# A nanobody at the surface of a WGR domain-containing protein

The starting design is a nanobody that sits across strands, loops and a helix of its target, a bacterial WGR domain-containing protein.

Starting design: EVQLLESGGGEVQPGGSLRLSCAASGFTSVSSSTHWYRQAPGKQREWVSTIGFDGTAYYAESVKGRFTISRDNAKNTLYLQMSSLRAEDTAVYYCARDGMDDEDVYVWGQGTLVTVKP

Target, possibly a single domain of the protein: MAKRRRYLTARLPDGYVKTIGPTASPFTHYWRIVATLANGKTEVFWGHTATLAEAKRKRLALDDAARQRGWRDHRFEIVALEASDTPPE

In silico complex, binder last:
């Protein structure tokens, strides 16, 4: 048995909380982008990675993509997921 | 906005093979990890496979060795090659990609039904 099913929770410093599961997925980190696009709209993107190294590589790829697309600004955050056997409150 | 469309589902005999496709269209601001999930009738949606943005593939234990995830970045298309299919693989298969902030949801497709018949 590779991974048992569990809940995976991201807690960001601004108080945002996101939980997925129960899941056997191999994710260890959550990433979140808040971007102001070239047209002035704000977009939020998020996802999960199996390793911190992958999340850091995502950040690098994102910085290039943001420049190429002319985003006015963006903020990128990475946090480790907290695993639990029961749904968090 | 991003739209995902799954195709390639159908009926197949046990031991058979199918290839699912997931075409992405619309605006996408970021390179992303993409995922396959499935949901059998009366069950919770379960994770099947992920391909990271760097190309590393991950699989649920129940499908490892039988399913292969891949993508064609030029066509913005995700694939799931399914082999040695079993009755328990019967489900609606969904592709998903890293989310937009609707808190509870990756960007999901509409699903494609795979039925493995005796």
């Amino acid at each position: 048995m590779a991974k048992r099913r569990r809940y995976l929770t991201a807690r960001l410093p601004d108080g945002y909380v996101k939980t997925i599961g129960p899941t056997a997925s191999p994710f260890t980190h959550y990433w979140r982008i808040v971007a102001t696009l070239a047209n002035g709209k704000t977009e939020v993107f998020w996802g999960h990675t199996a390793t911190l190294a992958e999340a850091k590589r995502k950040r690098l790829a994102l910085d290039d993509a943001a420049r190429q697309r002319g985003w006015r600004d963006h903020r990128f955050e990475i946090v480790a997921l907290e695993a639990s056997d029961t749904p968090p409150e | 906005e991003v739209q995902l469309l799954e195709s390639g589902g159908g009926e197949v005999q046990p031991g058979g093979s199918l290839r699912l496709s997931c075409a992405a269209s619309g605006f996408t601001s970021v390179s992303s990890s993409t995922h396959w999930y499935r949901q059998a009738p009366g069950k919770q949606r379960e994770w099947v496979s992920t391909i990271g943005f760097d190309g590393t593939a991950y699989y649920a234990e129940s499908v490892k060795g039988r399913f292969t995830i891949s993508r064609d970045n030029a066509k913005n298309t995700l694939y799931l090659q399914m082999s040695s299919l079993r009755a328990e693989d019967t489900a609606v298969y969904y592709c998903a990609r890293d989310g937009m902030d609707d808190e509870d949801v990756y960007v999901w497709g509409q699903g494609t039904l795979v039925t493995v018949k005796p």

Numbering is sequential along each chain, not an antibody scheme. The binder's CDR3 runs beside a strand, where Gly99 and Asp101 form backbone hydrogen bonds with target Trp46 and Val44. CDR1 rests on target Phe45, and CDR2 meets the helix bearing target Glu54, Arg57 and Lys58. Framework Trp47 covers the target loop from Ala24 to Pro26.

All structures and binding effects here are computed, not measured. Each candidate is made from, and compared with, the working design, meaning the best so far.

## CDR2 and the CDR3 backbone

Would the binder bind better or worse after T50Y and D101Y?

Prediction: Far better. Thr50 only packs against target Phe27, whereas the longer Tyr50 also lies against target Glu54 and hydrogen-bonds to it and to the target His48 backbone. Tyr101 keeps the backbone bond to target Val44 and adds packing on target Glu43, an acidic neighbor that may suit tyrosine better than aspartate. Either mutation could drive the gain, and both enter the working design.

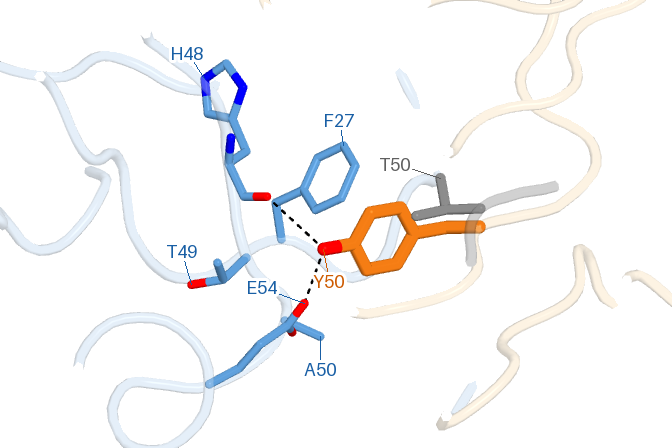
T50Y, with the old side chain gray, the new one orange, and target Phe27, His48 and Glu54 blue. The close-ups each come from a single predicted structure, whose polar contacts are dashed; the text goes by what most predictions agree on, which may be fewer bonds.

Does the candidate with S29D and Y50H gain or lose affinity compared with the working design?

Prediction: It loses affinity. Asp29 turns serine's hydrogen bond with target Arg69 into a salt bridge. His50 still touches target Phe27 and bonds to target Glu54, but gives up the packing on that glutamate and the bond to the target His48 backbone. The shorter ring may cost more than the salt bridge returns.

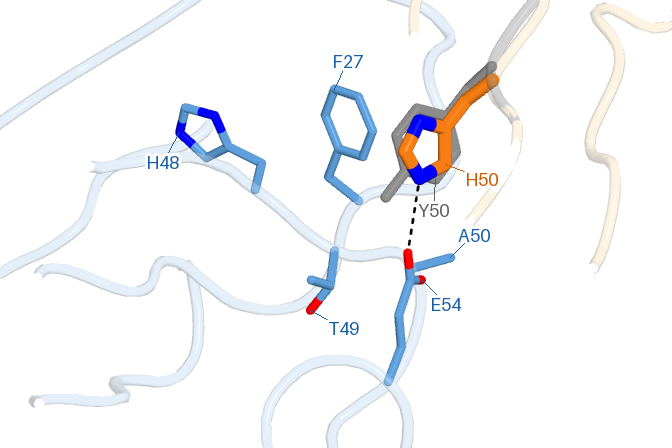
Y50H beside target Phe27, His48 and Glu54.

Do G99F and V105G compromise binding?

Prediction: Yes, severely. Phe99 lies against target Phe45 but loses glycine's backbone bond to target Trp46, and binder Tyr101 loses its bond to target Val44. Position 105 only grazes the target either way, so the likelier cause is a bulky side chain at 99 disrupting the strand pairing.

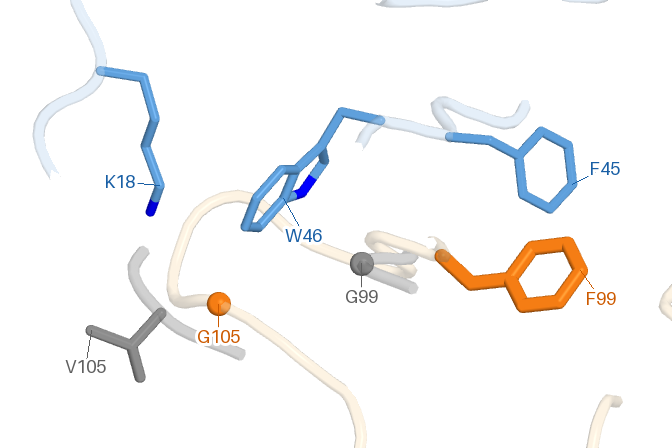
G99F and V105G with target Lys18, Phe45 and Trp46.

## Hydrophobic contacts across the loops

Would you expect V30I and T34M to loosen the binder's hold?

Prediction: Yes, it loosens. Val30 nestles among target Phe45, Leu62 and Trp71, while the larger Ile30 keeps only the tryptophan. Binder Tyr106 also loses contacts with target Gly47 and His48. Isoleucine may fit the patch less neatly, though Met34, which like threonine makes no lasting target contact, could act indirectly.

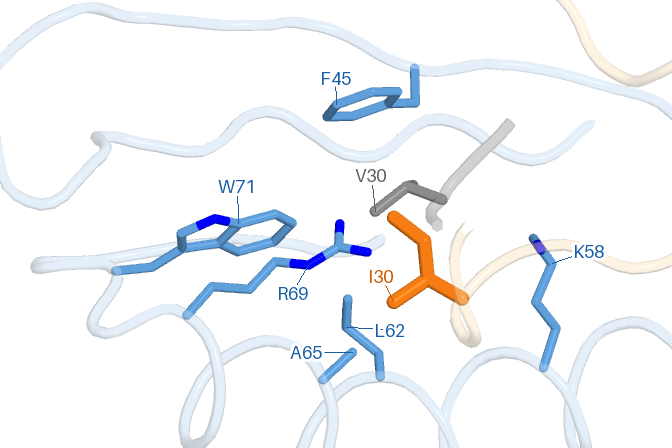
V30I near target Phe45, Leu62 and Trp71.

Would binding be better or worse after F53R and Y106W?

Prediction: Worse, apparently. Phe53 spreads along the target helix, whereas Arg53 forms a salt bridge with target Glu54 but sits near the positive target Arg57. Trp106 leaves tyrosine's site on target Trp46, Gly47 and His48 for a patch including target Trp31, Leu62 and Trp71. The whole binder sits differently, so neither mutation can be blamed alone.

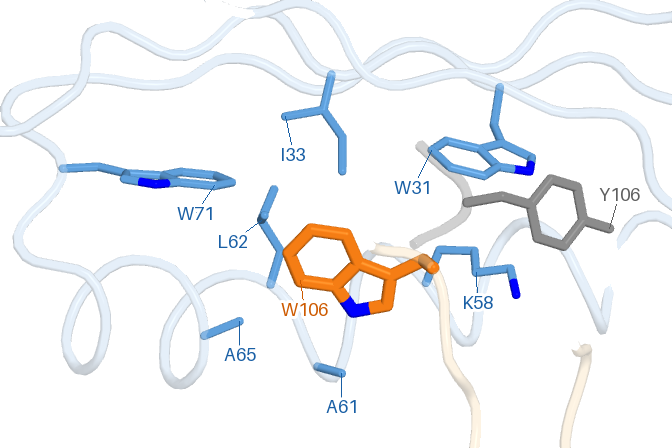
Y106W near target Trp31, Leu62 and Trp71, with the old binder laid onto the new pose.

Is affinity gained or lost with Y50K and Y106F?

Prediction: Much of it is lost. The candidate has no reliable placement on the target, so its contacts are unknown. Both original tyrosines pack against the target and hydrogen-bond to its His48. Removing both hydroxyls and one ring plausibly undermines that anchorage.

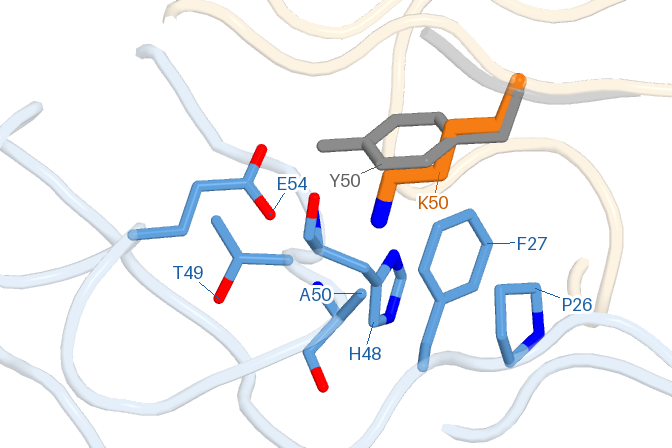
Y50K laid onto the earlier pose, near target Phe27, His48 and Glu54.

## CDR1 and the rim of the interface

Do F27M and V105F compromise binding relative to the working design?

Prediction: No, they improve it. Binder position 27 has no persistent target contact before or after, and position 105 still only brushes target Trp46. Binder Tyr101, however, gains packing on target Val44 and hydrogen bonds to target Glu43 and Trp46, suggesting an indirect effect on how CDR3 settles. Both mutations are carried forward.

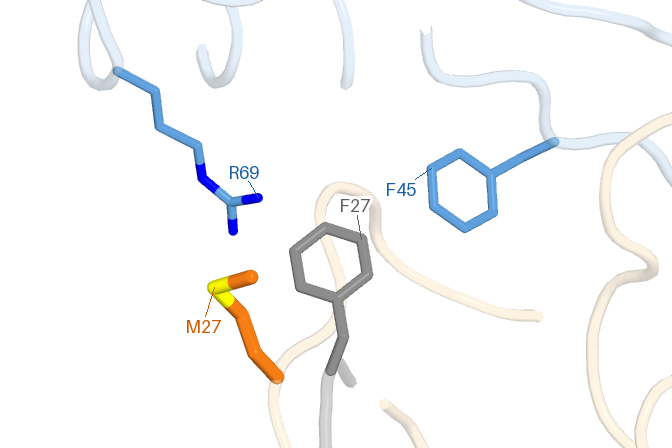
F27M with target Phe45 and Arg69.

Would you expect S29V and T56V to loosen the hold on the target?

Prediction: No, they tighten it. Val29 retains serine's contact with target Phe45 and backbone bond to target Arg69, and also reaches target Trp71. Position 56 has no stable target contact in either form. A nonpolar side chain against two aromatic rings is a plausible source of the gain, and both mutations join the working design.

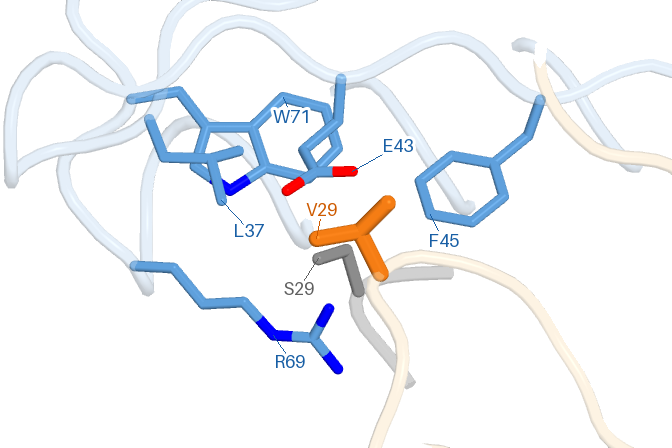
S29V beside target Phe45, Arg69 and Trp71.

## Around the glycines of CDR2 and CDR3

Would the binder fare better or worse with Y50P and G52L?

Prediction: Far worse. No trustworthy bound arrangement emerges. Proline cannot supply tyrosine's hydrogen bonds to target His48 and Glu54 and may distort the binder's backbone. Leucine adds bulk where Gly52 just skims target Glu54, possibly crowding the site.

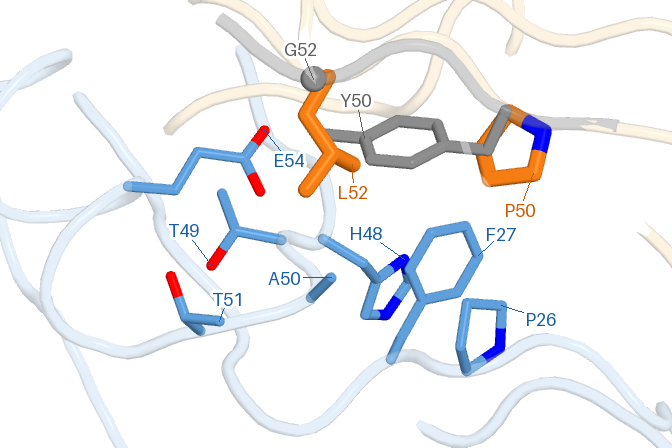
Y50P and G52L laid onto the earlier pose, near target Phe27, His48 and Glu54.

Does the candidate with Y58T and G99T gain or lose affinity?

Prediction: It loses a great deal. Its position on the target is too uncertain to read contacts from. Threonine is probably too short to replace Tyr58 against target Pro26 and Ala50, and a branched residue at 99 may hinder the backbone bond to target Trp46.

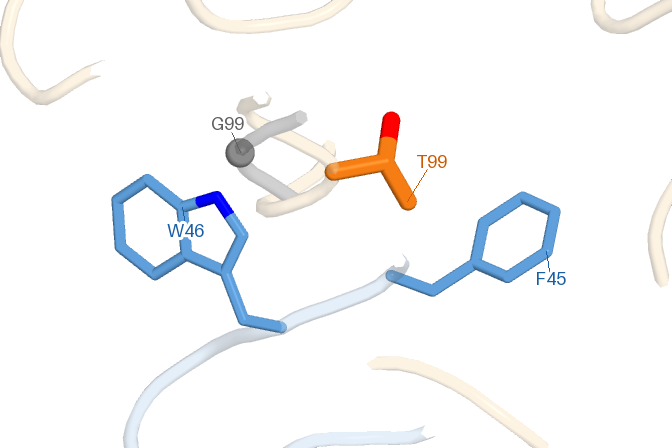
G99T with target Phe45 and Trp46.

Is binding compromised by T28L and G99F?

Prediction: Yes, greatly. Leu28 packs against target Phe45 and Trp71, where threonine hardly touches the target. Phe99, though, again lacks the backbone bond to target Trp46, and binder Tyr101 loses contacts with target Glu43 and Val44. A large loss with a different partner mutation strengthens the case against G99F.

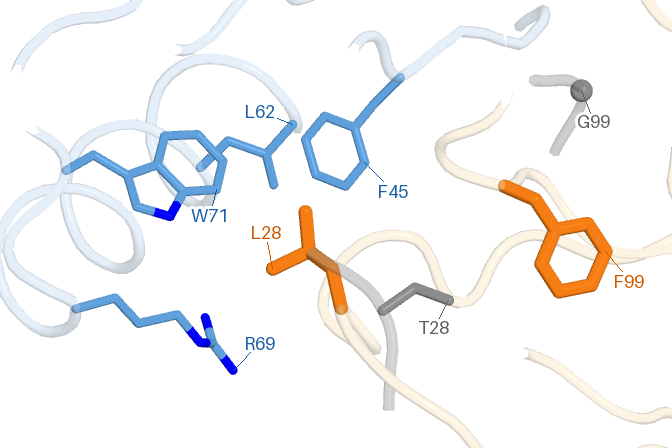
T28L and G99F with target Phe45 and Trp71, the old binder laid onto the new pose.

## CDR1 at the aromatic patch, with the neighboring loops

Would you expect V29W and D98E to loosen the binder's grip?

Prediction: No, the grip is about the same. Trp29 keeps target Phe45 and Trp71 and adds packing on target Leu62 and Arg69, but drops the backbone bond to that arginine. Glu98 stays on target Trp31 and adds a salt bridge to target Lys58, while binder Met100 loses its backbone bond to target Trp46. Gains and losses seem to cancel, and the working design stands.

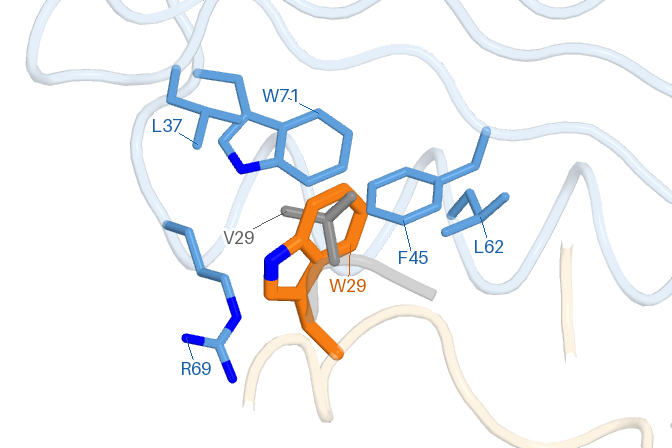
V29W among target Phe45, Leu62, Arg69 and Trp71.

Would binding be better or worse after V29Y and G99P?

Prediction: Worse, it seems. Tyr29 trades valine's contacts with target Phe45, Arg69 and Trp71 for target Leu62 and Ala65. Pro99 touches target Trp46 without glycine's backbone bond, consistent with proline's rigid ring and missing amide hydrogen. Either change could contribute.

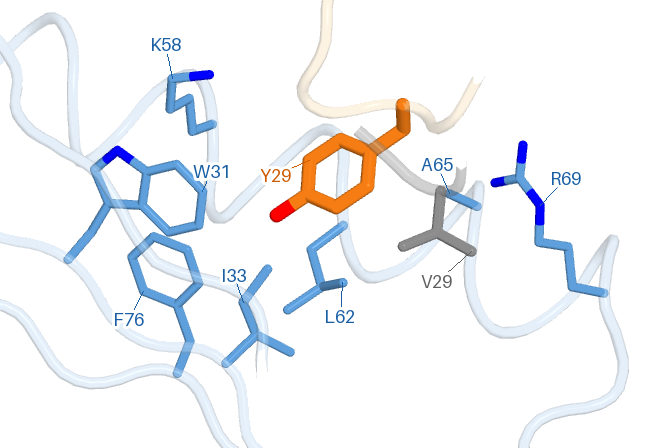
V29Y near target Leu62 and Ala65, with the old binder laid onto the new pose.

Do V29F and Y50T raise or lower affinity?

Prediction: They lower it sharply. Phe29 keeps none of valine's contacts. Thr50 still meets target Phe27 but loses the bonds to target His48 and Glu54, and binder Phe53 sheds part of its contact with the helix. Both CDR1 and CDR2 appear less well seated.

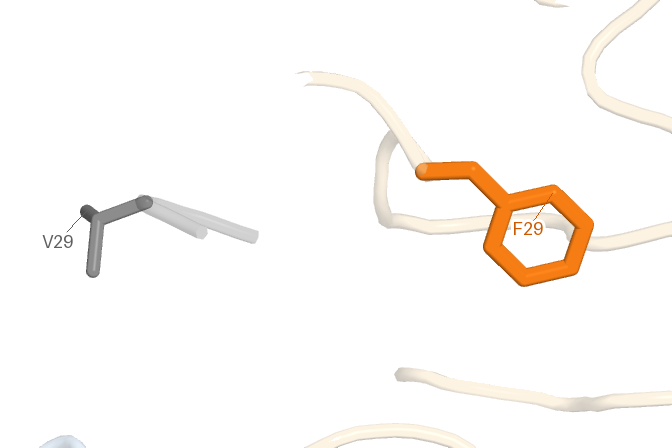
V29F, with the old binder laid onto the new pose and no target residue near enough to draw.

Do V29F and V30I compromise binding?

Prediction: No, the candidate roughly matches the working design, which is retained. Here Phe29 packs against target Phe45 and Trp71 as valine does, without the bond to target Arg69. Ile30 leaves target Phe45 and Leu62 and only grazes target Ala61. This tolerance suggests that the earlier partners of these mutations, Y50T and T34M, contribute to those losses.

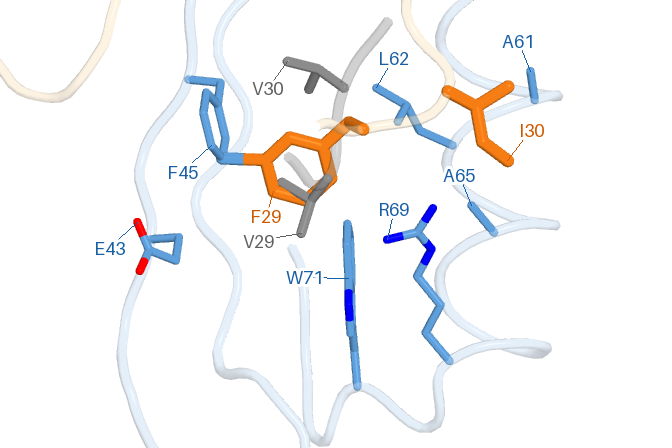
V29F and V30I with target Phe45, Ala61, Leu62 and Trp71.

## CDR2 at the charged helix

Would you expect D54E and D104N to loosen the hold?

Prediction: Yes, it loosens. Binder Asp54 rests on target Arg57, close to the negative target Glu54. Glutamate keeps that packing and adds a salt bridge to the arginine, while position 104 remains in marginal contact with target Lys18, Ile20 and Trp46. These contacts do not explain the loss.

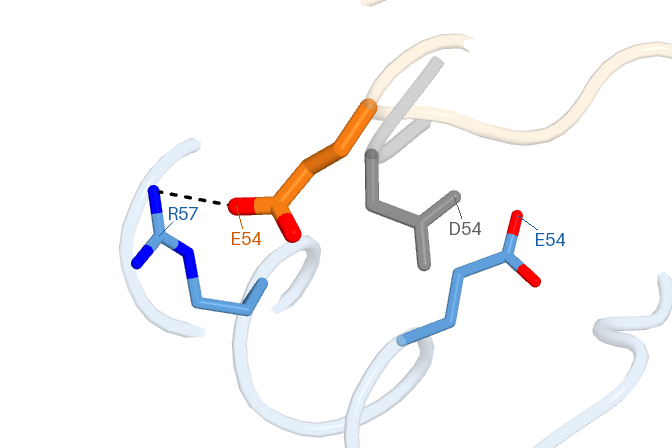
D54E beside target Glu54 and Arg57.

Would the binder bind better or worse after V29Y and D54K?

Prediction: Far worse. Lys54 loses aspartate's packing on target Arg57 and brings a positive charge near it. Tyr29 touches target Ala65, Arg69 and Trp71 but leaves target Phe45, and binder Tyr50 loses its bond to the target His48 backbone. Repulsion and a shifted CDR1 may both contribute.

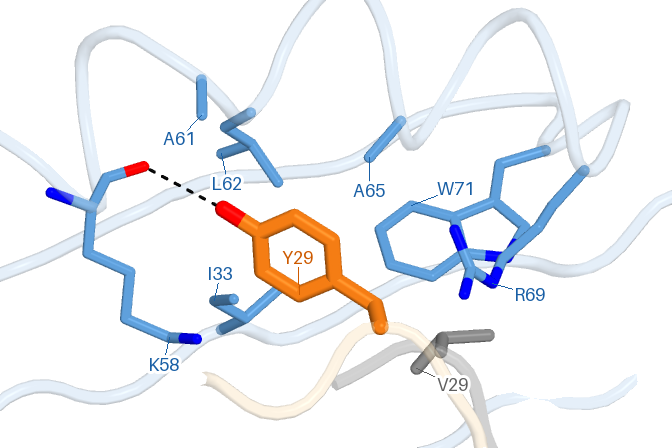
V29Y near target Ala65, Arg69 and Trp71, with the old binder laid onto the new pose.

## The whole interface

The best design of the series carries F27M, S29V, T50Y, T56V, D101Y and V105F, and is predicted to bind far better than the start.

Its sequence: EVQLLESGGGEVQPGGSLRLSCAASGMTVVSSSTHWYRQAPGKQREWVSYIGFDGVAYYAESVKGRFTISRDNAKNTLYLQMSSLRAEDTAVYYCARDGMYDEDFYVWGQGTLVTVKP

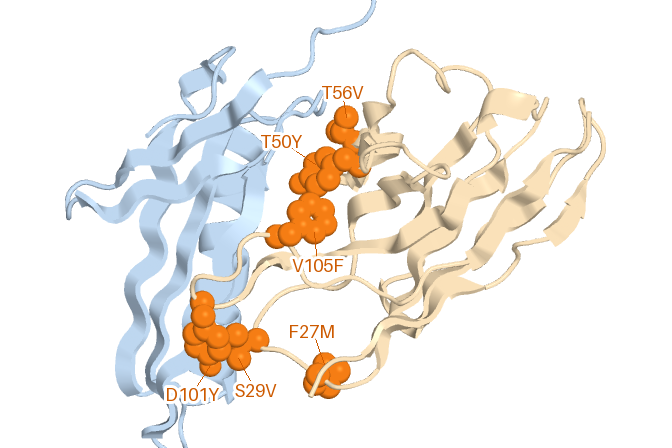
The final complex, with the target pale blue, the binder pale orange and side chains that differ from the start as orange spheres.

Because the mutations come in pairs, preferences at single positions are inferences. The predictions favor tyrosine at binder position 50, where it links target Phe27, His48 and Glu54. They also favor Gly99 and Tyr101 in a CDR3 that pairs its backbone with target Trp46 and Val44. Aromatic residues complete the site: binder Phe53 on the helix, Trp47 and Tyr58 around target Pro26, and binder Tyr106 at target Trp46 and His48.

For the patch of target Phe45, Leu62 and Trp71, the predictions favor nonpolar side chains at binder positions 29 and 30, with valine sufficient and larger residues bringing no evident gain. They disfavor replacing Gly99 or Tyr50, placing tyrosine at 29, or exchanging Asp54 for glutamate or lysine. Preserving backbone hydrogen bonds and close packing is expected to serve a binder better here than adding salt bridges.